Target, a glycosyl transferase family 1 domain-containing protein from Bacteroidales: MHIGYDAKRLFNNFTGLGNYSRTLIDTLTAEFPDNEYLLYTPKIKDDATVRSYCSKEHCQTRVPEGIVRGSLWRSCGLARDLQRDKVDLFHGLSHELPHGLAGVRIPAVVTMHDVAWRTFPAMYHRWDRAIYDFKARHACREAQRIVAISEATKRDVCDFYNVEEEKVEVIYQPVQELYYAEPNKELAQQRLKGYLPQLPADYLLYVGSVNSRKNLLGIVRALEAIPAGERLPLVVVGNGREYLEEVNSYVRSHQLSQWFLLFTDIHDNRLLRYLYECAAAFVYPSFSEGFGLPVVEAQLCGTPVVTSNVSCLPEAGGPHALLADPAQPESIAHAIRTLLADDDARRQRGRNSRQWAFETFAPARLAKQMMQMYRGVVGEK

Starting design, a 63-residue minibinder: MLEAAKKLTPAQRDFARAIFFHFLEEGKSEDAPEEYRKYLKHFFPFLTESDVDELVNFYKKVR

Computed backbone of the complex, before any changes:
């Protein structure tokens, strides 16, 4: 089968959407090498990691060759190239599909990660909301099937774009292969000691962007509510802007600096994996997520999780995560204290969390589900 | 509704909106209005110069 992909973010984005695109292609090519995967992009960033996809086995890269410029080609000129290349199905990886697919009779699928311009409109300029809404409405209308990365996202897509539930399939976001290796705490502790000698022996962990939606200040307030004799330092891996300054100011003015350790420049996924493995608990009380990838990563590393009782976080956390109200720091604090009160129960919860996540988010399962959906869409043609 | 848009079918208006939103999102250079004009003429050759001027002028006001 010839499967075309909107690979703009695969080749040019180094955050969530780019990581989704690359991990999905890696997973599908490993499980289904008998297909041709055509990667359509207006530009290829000068970076060794993304450029390696130009020579990846079973993949072919396509760029605009005519007069139609850059990203306008993605929206308005791509359908002709798909027809030339004999594409059987096109998959838009992030809320967008090209115009003109019906005219060339190529079935399409679109992945919806969230609809944040509808659920958090105050975060967006008016014209940005109009642009994203126009693109998403077009994509939802033109697609034969819609992939939602969580049940929470499926509900939002159906509600905001009036899409029938049977058109939307939940296929969880694939996780990088390195998280499926067996944890080795002794090795991880040794490596962390070498790379991060200031790291406490026991710590709570947060990983992710630092903004109001991710609610780092809620964790800090929860930590403040825990008696000092029960408290562990919070290690934060991530960066932010004005909100991070607000968090830092709160930490200083509330005399919490000994309980707060910030790393803004950890980019090595192996080092990040060691941090997950050695944490006493992972704390992720976001107000809203499309999937909650760090929650799954922590569980795959055998680390128990405190996460939110809202959005997709309950489904990412599963039966062994402790759920808290993200709006109530005392709810977060209660969950943390529950985990810290009994080391044996905490460690067993971590093992149970790993087993559940390993089975639930298995790459082969997600790849088979995706390919079955593709075959169904092409068969309905 | 702009007079030029009244000359388009509903499907053509949808396509014209796609071009407009592309330039609103990405067209930051001094050359963007003339590039927009070139694509409007390319995709809608039946529009008059006056029609295209109206669409380009609206883009200039909003950008």
């Amino acid at each position: 089968m010839h499967i075309g992909y909107d690979a703009k973010r695969l080749f040019n984005n180094f955050t969530g959407l780019g990581n989704y695109s690359r991990t999905l292609i890696d997973t599908l090519t490993a499980e289904f090498p008998d297909n041709e995967y055509l990667l359509y992009t207006p530009k290829i960033k000068d970076d060794a990691t993304v450029r390696s996809y130009c020579s990846k086995e079973h993949c072919q890269t396509r760029v605009p060759e005519g007069i139609v410029r850059g990203s306008l080609w993605r929206s308005c000129g791509l359908a002709r190239d798909l027809q030339r290349d004999k594409v059987d199905l096109f998959h838009g990886l992030s809320h967008e599909l090209p115009h003109g697919l019906a005219g060339v009779r190529i079935p399409a699928v679109v992945t919806m990660h969230d609809v944040a311009w509808r659920t958090f409109p105050a975060m967006y300029h008016r014209w940005d909301r109009a642009i994203y809404d126009f693109k998403a409405r077009h994509a939802c209308r033109e697609a034969q099937r819609i992939v939602a990365i969580s049940e929470a996202t499926k509900r939002d897509v159906c509600d905001f774009y009036n899409v029938e539930e049977e058109k939307v399939e939940v296929i969880y976001q694939p996780v990088q292969e390195l998280y499926y290796a067996e944890p080795n705490k002794e090795l991880a502790q040794q490596r962390l000691k070498g790379y991060l000698p200031q790291l406490p022996a026991d710590y709570l962990l947060y990983v992710g962007s630092v903004n109001s939606r991710k609610n780092l200040l809620g964790i800090v307030r929860a930590l403040e509510a825990i008696p000092a004799g029960e408290r562990l330092p919070l290690v934060v891996v991530g960066n932010g802007r004005e909100y991070l300054e607000e968090v830092n100011s709160y930490v200083r003015s509330h005399q919490l600096s000994q309980w707060f350790l910030l790393f803004t420049d950890i980019h090595d996924n192996r080092l990040l994996r060691y941090l997950y493995e050695c944490a006493a608990a992972f704390v992720y009380p976001s107000f809203s997520e499309g999937f909650g990838l760090p929650v799954v990563e922590a569980q795959l590393c055998g680390t128990p999780v405190v996460t939110s009782n809202v959005s997709c976080l309950p489904e990412a956390g599963g039966p062994h995560a402790l759920l808290a109200d993200p709006a109530q720091p005392e709810s977060i604090a209660h969950a943390i204290r529950t985990l810290l009160a009994d080391d044996d129960a905490r460690r067993q919860r971590g093992r149970n969390s790993r087993q559940w996540a390993f089975e639930t988010f298995a790459p082969a399962r997600l790849a088979k589900q995706m390919m079955q959906m593709y075959r169904g869409v092409v068969g309905e043609k | 509704m702009l007079e030029a848009a009244k000359k388009l079918t509903p499907a053509q208006r949808d396509f014209a909106r796609a071009i407009f939103f592309h330039f609103l999102e990405e067209g930051k250079s001094e050359d963007a209005p003339e590039e927009y004009r070139k694509y409007l003429k390319h995709f809608f050759p039946f529009l008059t110069e006056s029609d295209v001027d109206e669409l380009v002028n609206f883009y200039k006001k909003v950008r």

One side of the target site was formed by I67, V68, R69 and a helical stretch carrying S71, L72, S75 and C76. The other was a helix presenting the hydrophobic W127, A130, I131 and F134, followed by K135, H138 and R141, with a nearby loop supplying H99. The binder engaged it mainly through helix 2, from D14 to E26, with support from E35 and Y39 on helix 3 and V62 on helix 4. All structures and outcomes here came from computational prediction, not from a binding experiment.

The first mutant, A18->F, was predicted to be advantageous. In the middle of binder helix 2, alanine had rested against target H99 and F134, and phenylalanine kept both while reaching H138. The larger ring probably filled space that a methyl group left open. Elsewhere, binder D14 lost its salt bridge to target R141 and binder E26 its hydrogen bond to target S71. This mutant became the parent sequence, the design on which further mutations were made.

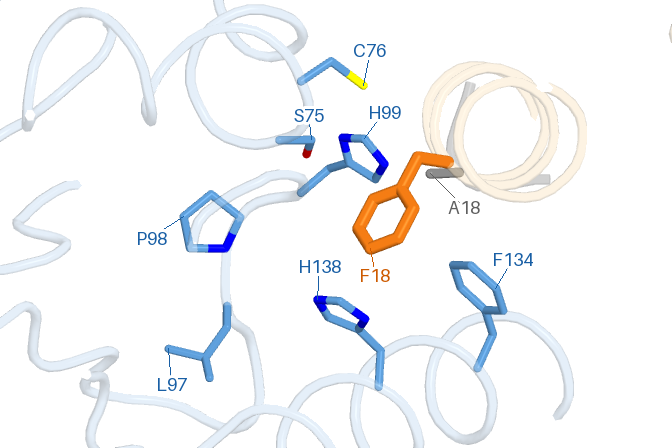
A18->F beside target H99, F134 and H138, with the old side chain in gray, the new one in orange and target residues in blue. Dashes in these pictures mark polar contacts in a single prediction; some don't hold up in repeat predictions, and the text doesn't count them.

F18->Y was disfavored by the calculation. Phenylalanine had lain against target H99, F134 and H138, but the tyrosine mutant could not be placed reliably, leaving no new contacts to inspect. The added hydroxyl may have lacked room or a hydrogen-bond partner. F18 stayed.

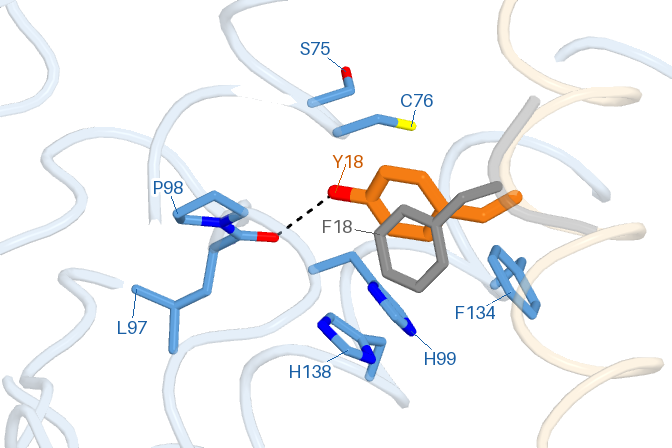
F18->Y with target S75, C76, H99, F134 and H138.

With F18->M and H22->R together, predicted binding was weaker. Methionine retained the ring's partners and added target S75. One turn along the helix, arginine kept histidine's contact with target S71, gave up L72, and formed a hydrogen bond to S75 and a salt bridge to E96. Binder E26 also regained its bond to target S71. However, the arginine sat close to the positive target residues R74 and K135. That repulsion, or the loss of the rigid ring at 18, could have outweighed the new bonds, and neither mutation was kept.

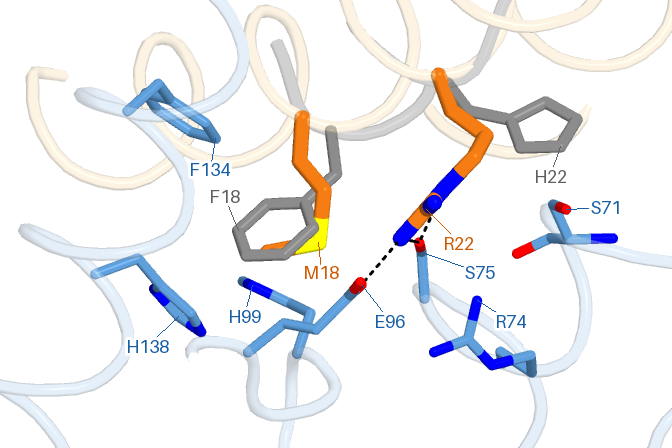
F18->M and H22->R among target S71, R74, S75, E96, H99 and F134.

The combination of F18->N, F21->H and V62->A was predicted to be severely damaging. In the parent sequence, F21 covered target A130, I131 and F134 next to F18, while V62 on helix 4 met target W127. No dependable complex emerged for the mutant. Each mutation removed hydrophobic surface, a plausible cause, although their shares could not be separated.

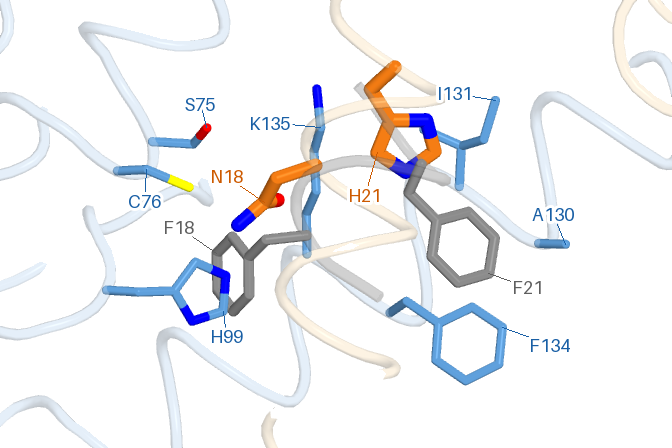
F18->N and F21->H near target H99, A130, I131 and F134.

F15->W, F21->Y and L24->K gave much weaker predicted binding. These helix 2 positions had spanned the site, from F15 on target C76 and H99, through F21, to L24 on target W127 and I131. The mutant's placement was uncertain. The enlarged rings may have crowded the interface, or lysine may have put a charge where leucine had covered a nonpolar surface.

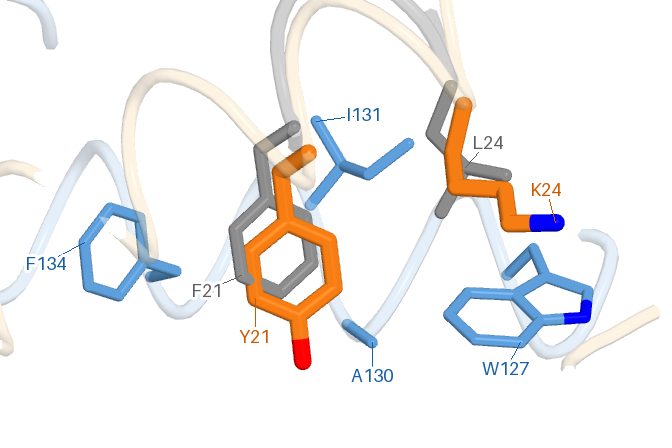
F21->Y and L24->K with target W127, A130, I131 and F134.

The single mutation E25->I was expected to hurt badly. Glutamate, near the end of helix 2, had leaned on target I131 and formed a salt bridge with target K135. Isoleucine could in principle supply the packing but not the charge, and the prediction found no convincing arrangement with it. This suggested that the salt bridge mattered, although a beta-branched side chain might also have fitted the helix less well.

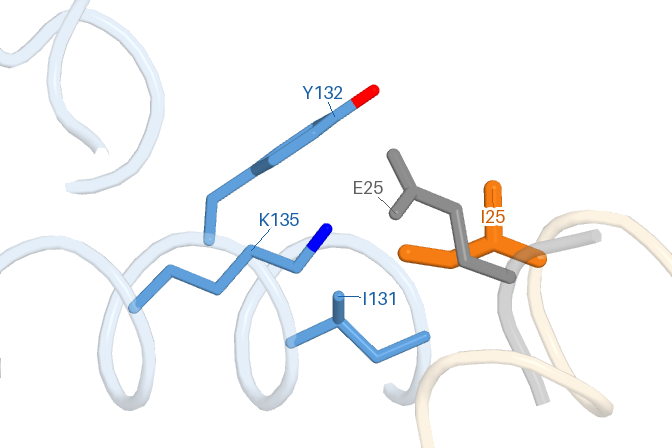
E25->I beside target I131, Y132 and K135.

A mutant carrying F15->Y, F18->E and F23->W was disfavored. Y15 kept the contacts with target C76 and H99, and W23 only grazed target L72, as phenylalanine had. E18 lost target H138 but touched S75 and C76, hydrogen-bonded to H99 and paired with K135. Meanwhile, binder E25 lost its own bridge to K135 and sat near the negative target D128, and binder H22 and L24 each shed some packing. The new glutamate may therefore have competed for an existing partner, at the price of the ring at 18.

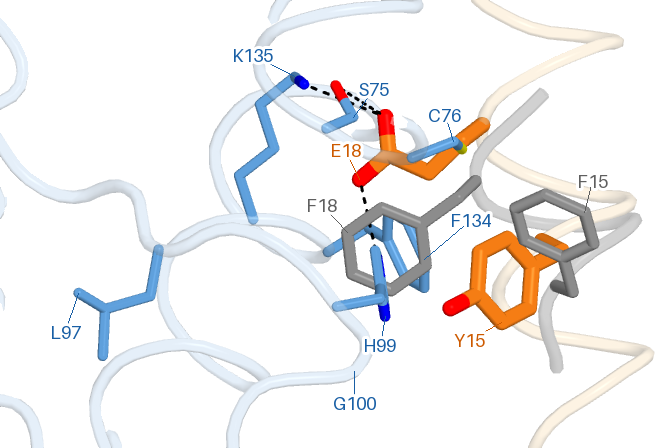
F18->E and F15->Y among target S75, C76, H99, F134 and K135.

Pairing F18->Y with E26->K was predicted to be very damaging. In the parent sequence, binder E26 formed a salt bridge with target K8, which a lysine would be expected to repel. The mutant gave no trustworthy structure in which to check this. Since Y18 alone had cost less, the charge reversal probably added to the harm.

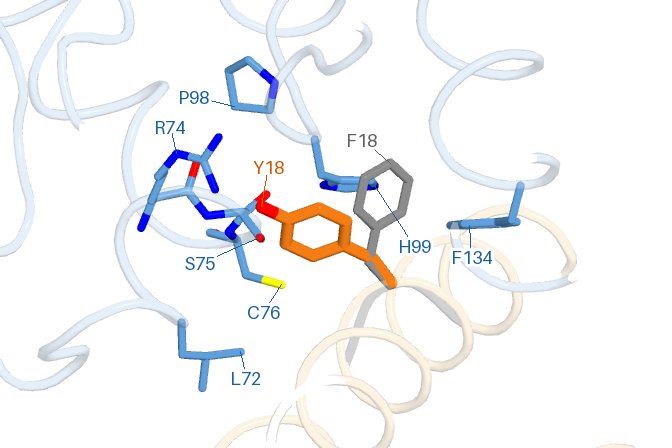
F18->Y near target S75, C76, H99 and F134, with the mutant superimposed on the earlier design's pose.

D14->E with R17->M made predicted binding stronger. Aspartate, early in helix 2, had hydrogen-bonded to target H99. The longer glutamate instead lay against target F134 and restored the salt bridge to R141. Methionine kept arginine's contact with target F134 while removing a positive charge. Better reach at 14 or a more hydrophobic neighbor for F134 could each have explained the gain, and both mutations entered the parent sequence alongside F18.

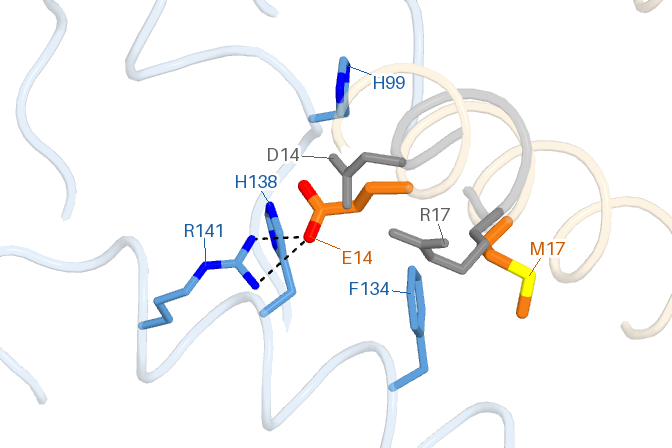
D14->E and R17->M with target H99, F134, H138 and R141.

F21->P plus H22->Y was strongly disfavored by the calculation. F21 had been seated on target W127, A130, I131 and F134, and H22 on target S71 and L72. The mutant had no well-defined binding mode. Proline lacks the backbone NH needed within a helix, so it probably distorted helix 2 as well as removing the ring, and little could be learned about the tyrosine.

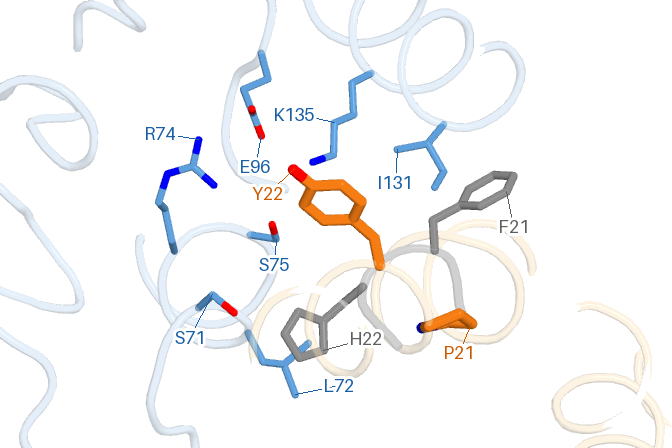
H22->Y and F21->P near target S71, L72, I131 and K135, with the mutant overlaid on the earlier design's pose.

E14->H, F18->D and F23->V together were expected to hurt greatly. They removed the acid that paired with target R141, replaced the central ring with a short charged group, and shrank a residue that only brushed target L72. With no reliable model of the complex, positions 14 and 18 were the likelier causes, judging by their earlier contacts.

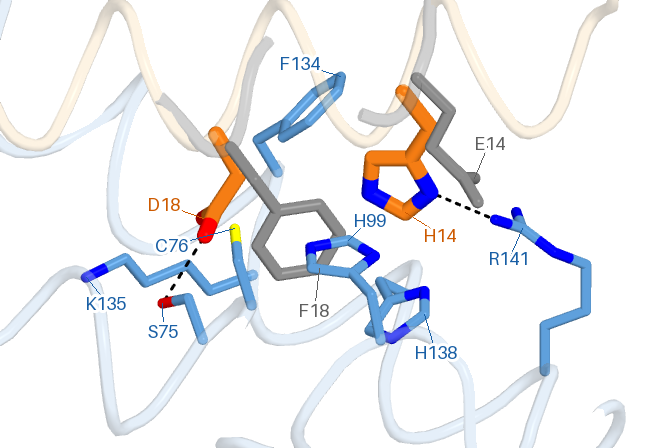
F18->D and E14->H beside target H99, F134, H138 and R141.

The set A5->F, A11->D and F15->L was favored by the calculation. Position 5, on helix 1, had no consistent target contact before or after, and D11 on helix 2 only just reached target H99. Leucine kept phenylalanine's contacts with target C76 and H99. The clearer changes were next door, where binder E14 gained hydrogen bonds to target H99 and H138 and binder F18 reached target S75. Against that, binder L24 lost target I131 and binder E26 its bridge to target K8. A smaller residue at 15 may have let its neighbors settle in, but no mutant isolated that effect. All three mutations joined the parent sequence.

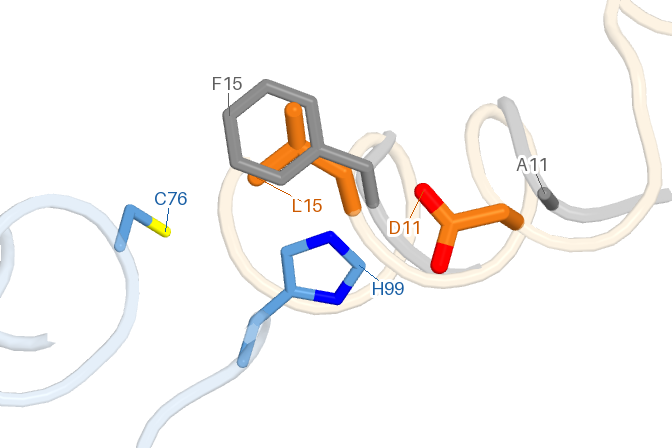
F15->L and A11->D with target C76 and H99.

Predicted binding was weaker for L15->Q with H22->W. Glutamine held on to target H99 but not C76, while tryptophan reproduced histidine's hydrogen bond to target S71 and its packing with S71 and L72. Binder H42 picked up target I67, but binder F18 lost target C76, and binder E26 and Y39 lost their hydrogen bonds to target S71 and the I67 backbone, respectively. Poorer cover of C76, or displacement by the bulky indole, might have been responsible. The parent sequence was retained.

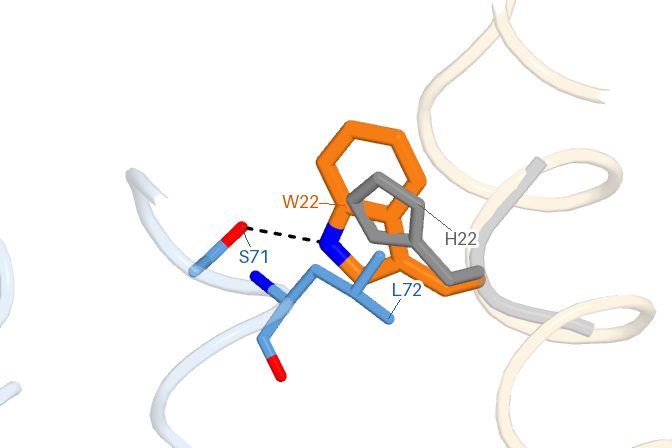
H22->W next to target S71 and L72.

F18->I, F20->Y and Y39->H were predicted to be highly damaging in combination. Isoleucine still met target C76, H99 and F134 but fell short of S75 and H138, and position 20 lost its faint contact with target W127. On helix 3, histidine kept target L72 but lost tyrosine's packing against V68 and its hydrogen bond to the I67 backbone. Binder E14 also lost its bond to target H99, and binder F21 came away from target W127 and A130. The shorter side chains at 18 and 39 seemed to loosen both sides of the interface.

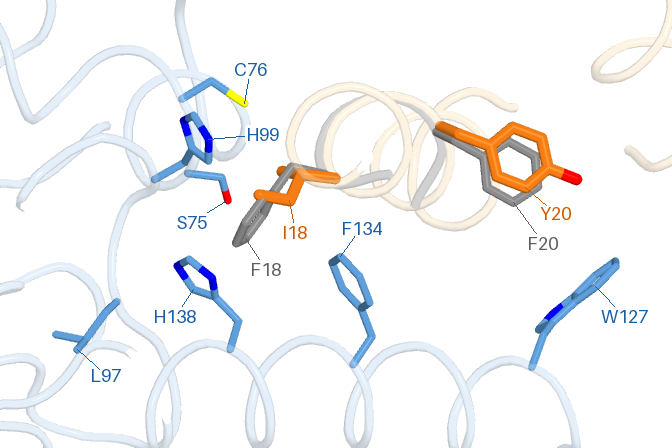
F18->I and F20->Y among target C76, H99, W127, F134 and H138.

F18->Y, F21->S and E26->L left predicted binding far weaker. The mutant could not be positioned with confidence, so only the old contacts offered clues. Tyrosine had already been disfavored at 18, serine was probably too small and polar to cover the target patch from W127 to F134, and leucine could not make glutamate's hydrogen bond to target S71.

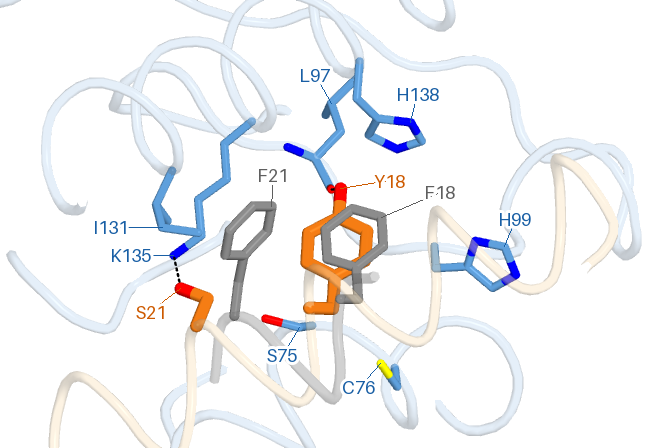
F18->Y and F21->S with target S75, C76, H99, I131 and H138.

The best design carried A5->F, A11->D, D14->E, F15->L, R17->M and A18->F. It had a confidently modelled interface and much stronger predicted binding than the start: MLEAFKKLTPDQRELAMFIFFHFLEEGKSEDAPEEYRKYLKHFFPFLTESDVDELVNFYKKVR

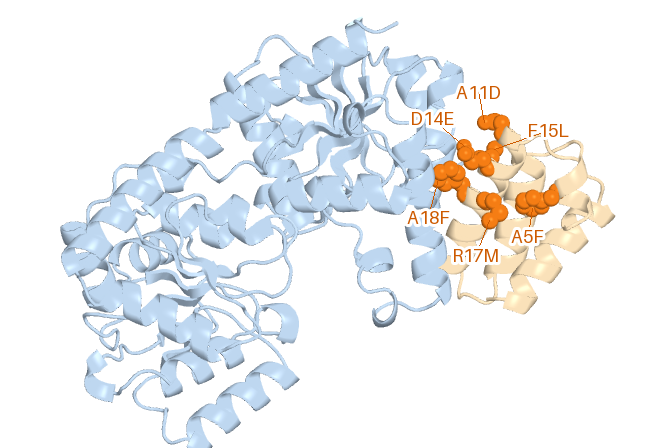
The whole final complex, with the target in pale blue, the binder in pale orange and side chains that differ from the start as orange spheres.

Overall, the predictions favored a binder helix with a hydrophobic center and acidic ends. The best-supported choice was phenylalanine at 18, against target H99, F134 and H138. Around it, F21 and L24 covered the target's W127 to F134 patch, and the nonpolar L15 and M17 met target C76 and F134, though those two were favored only in combinations. Glutamates at 14 and 25 paired with target R141 and K135, H22 and E26 hydrogen-bonded to target S71, and Y39, F43 and V62 supplied outer packing. The calculation disfavored tyrosine at 18 and isoleucine at 25 on their own. It also disfavored combinations that replaced F18 or F21, enlarged H22, shortened Y39, put proline in helix 2 or introduced a positive charge at 22, 24 or 26.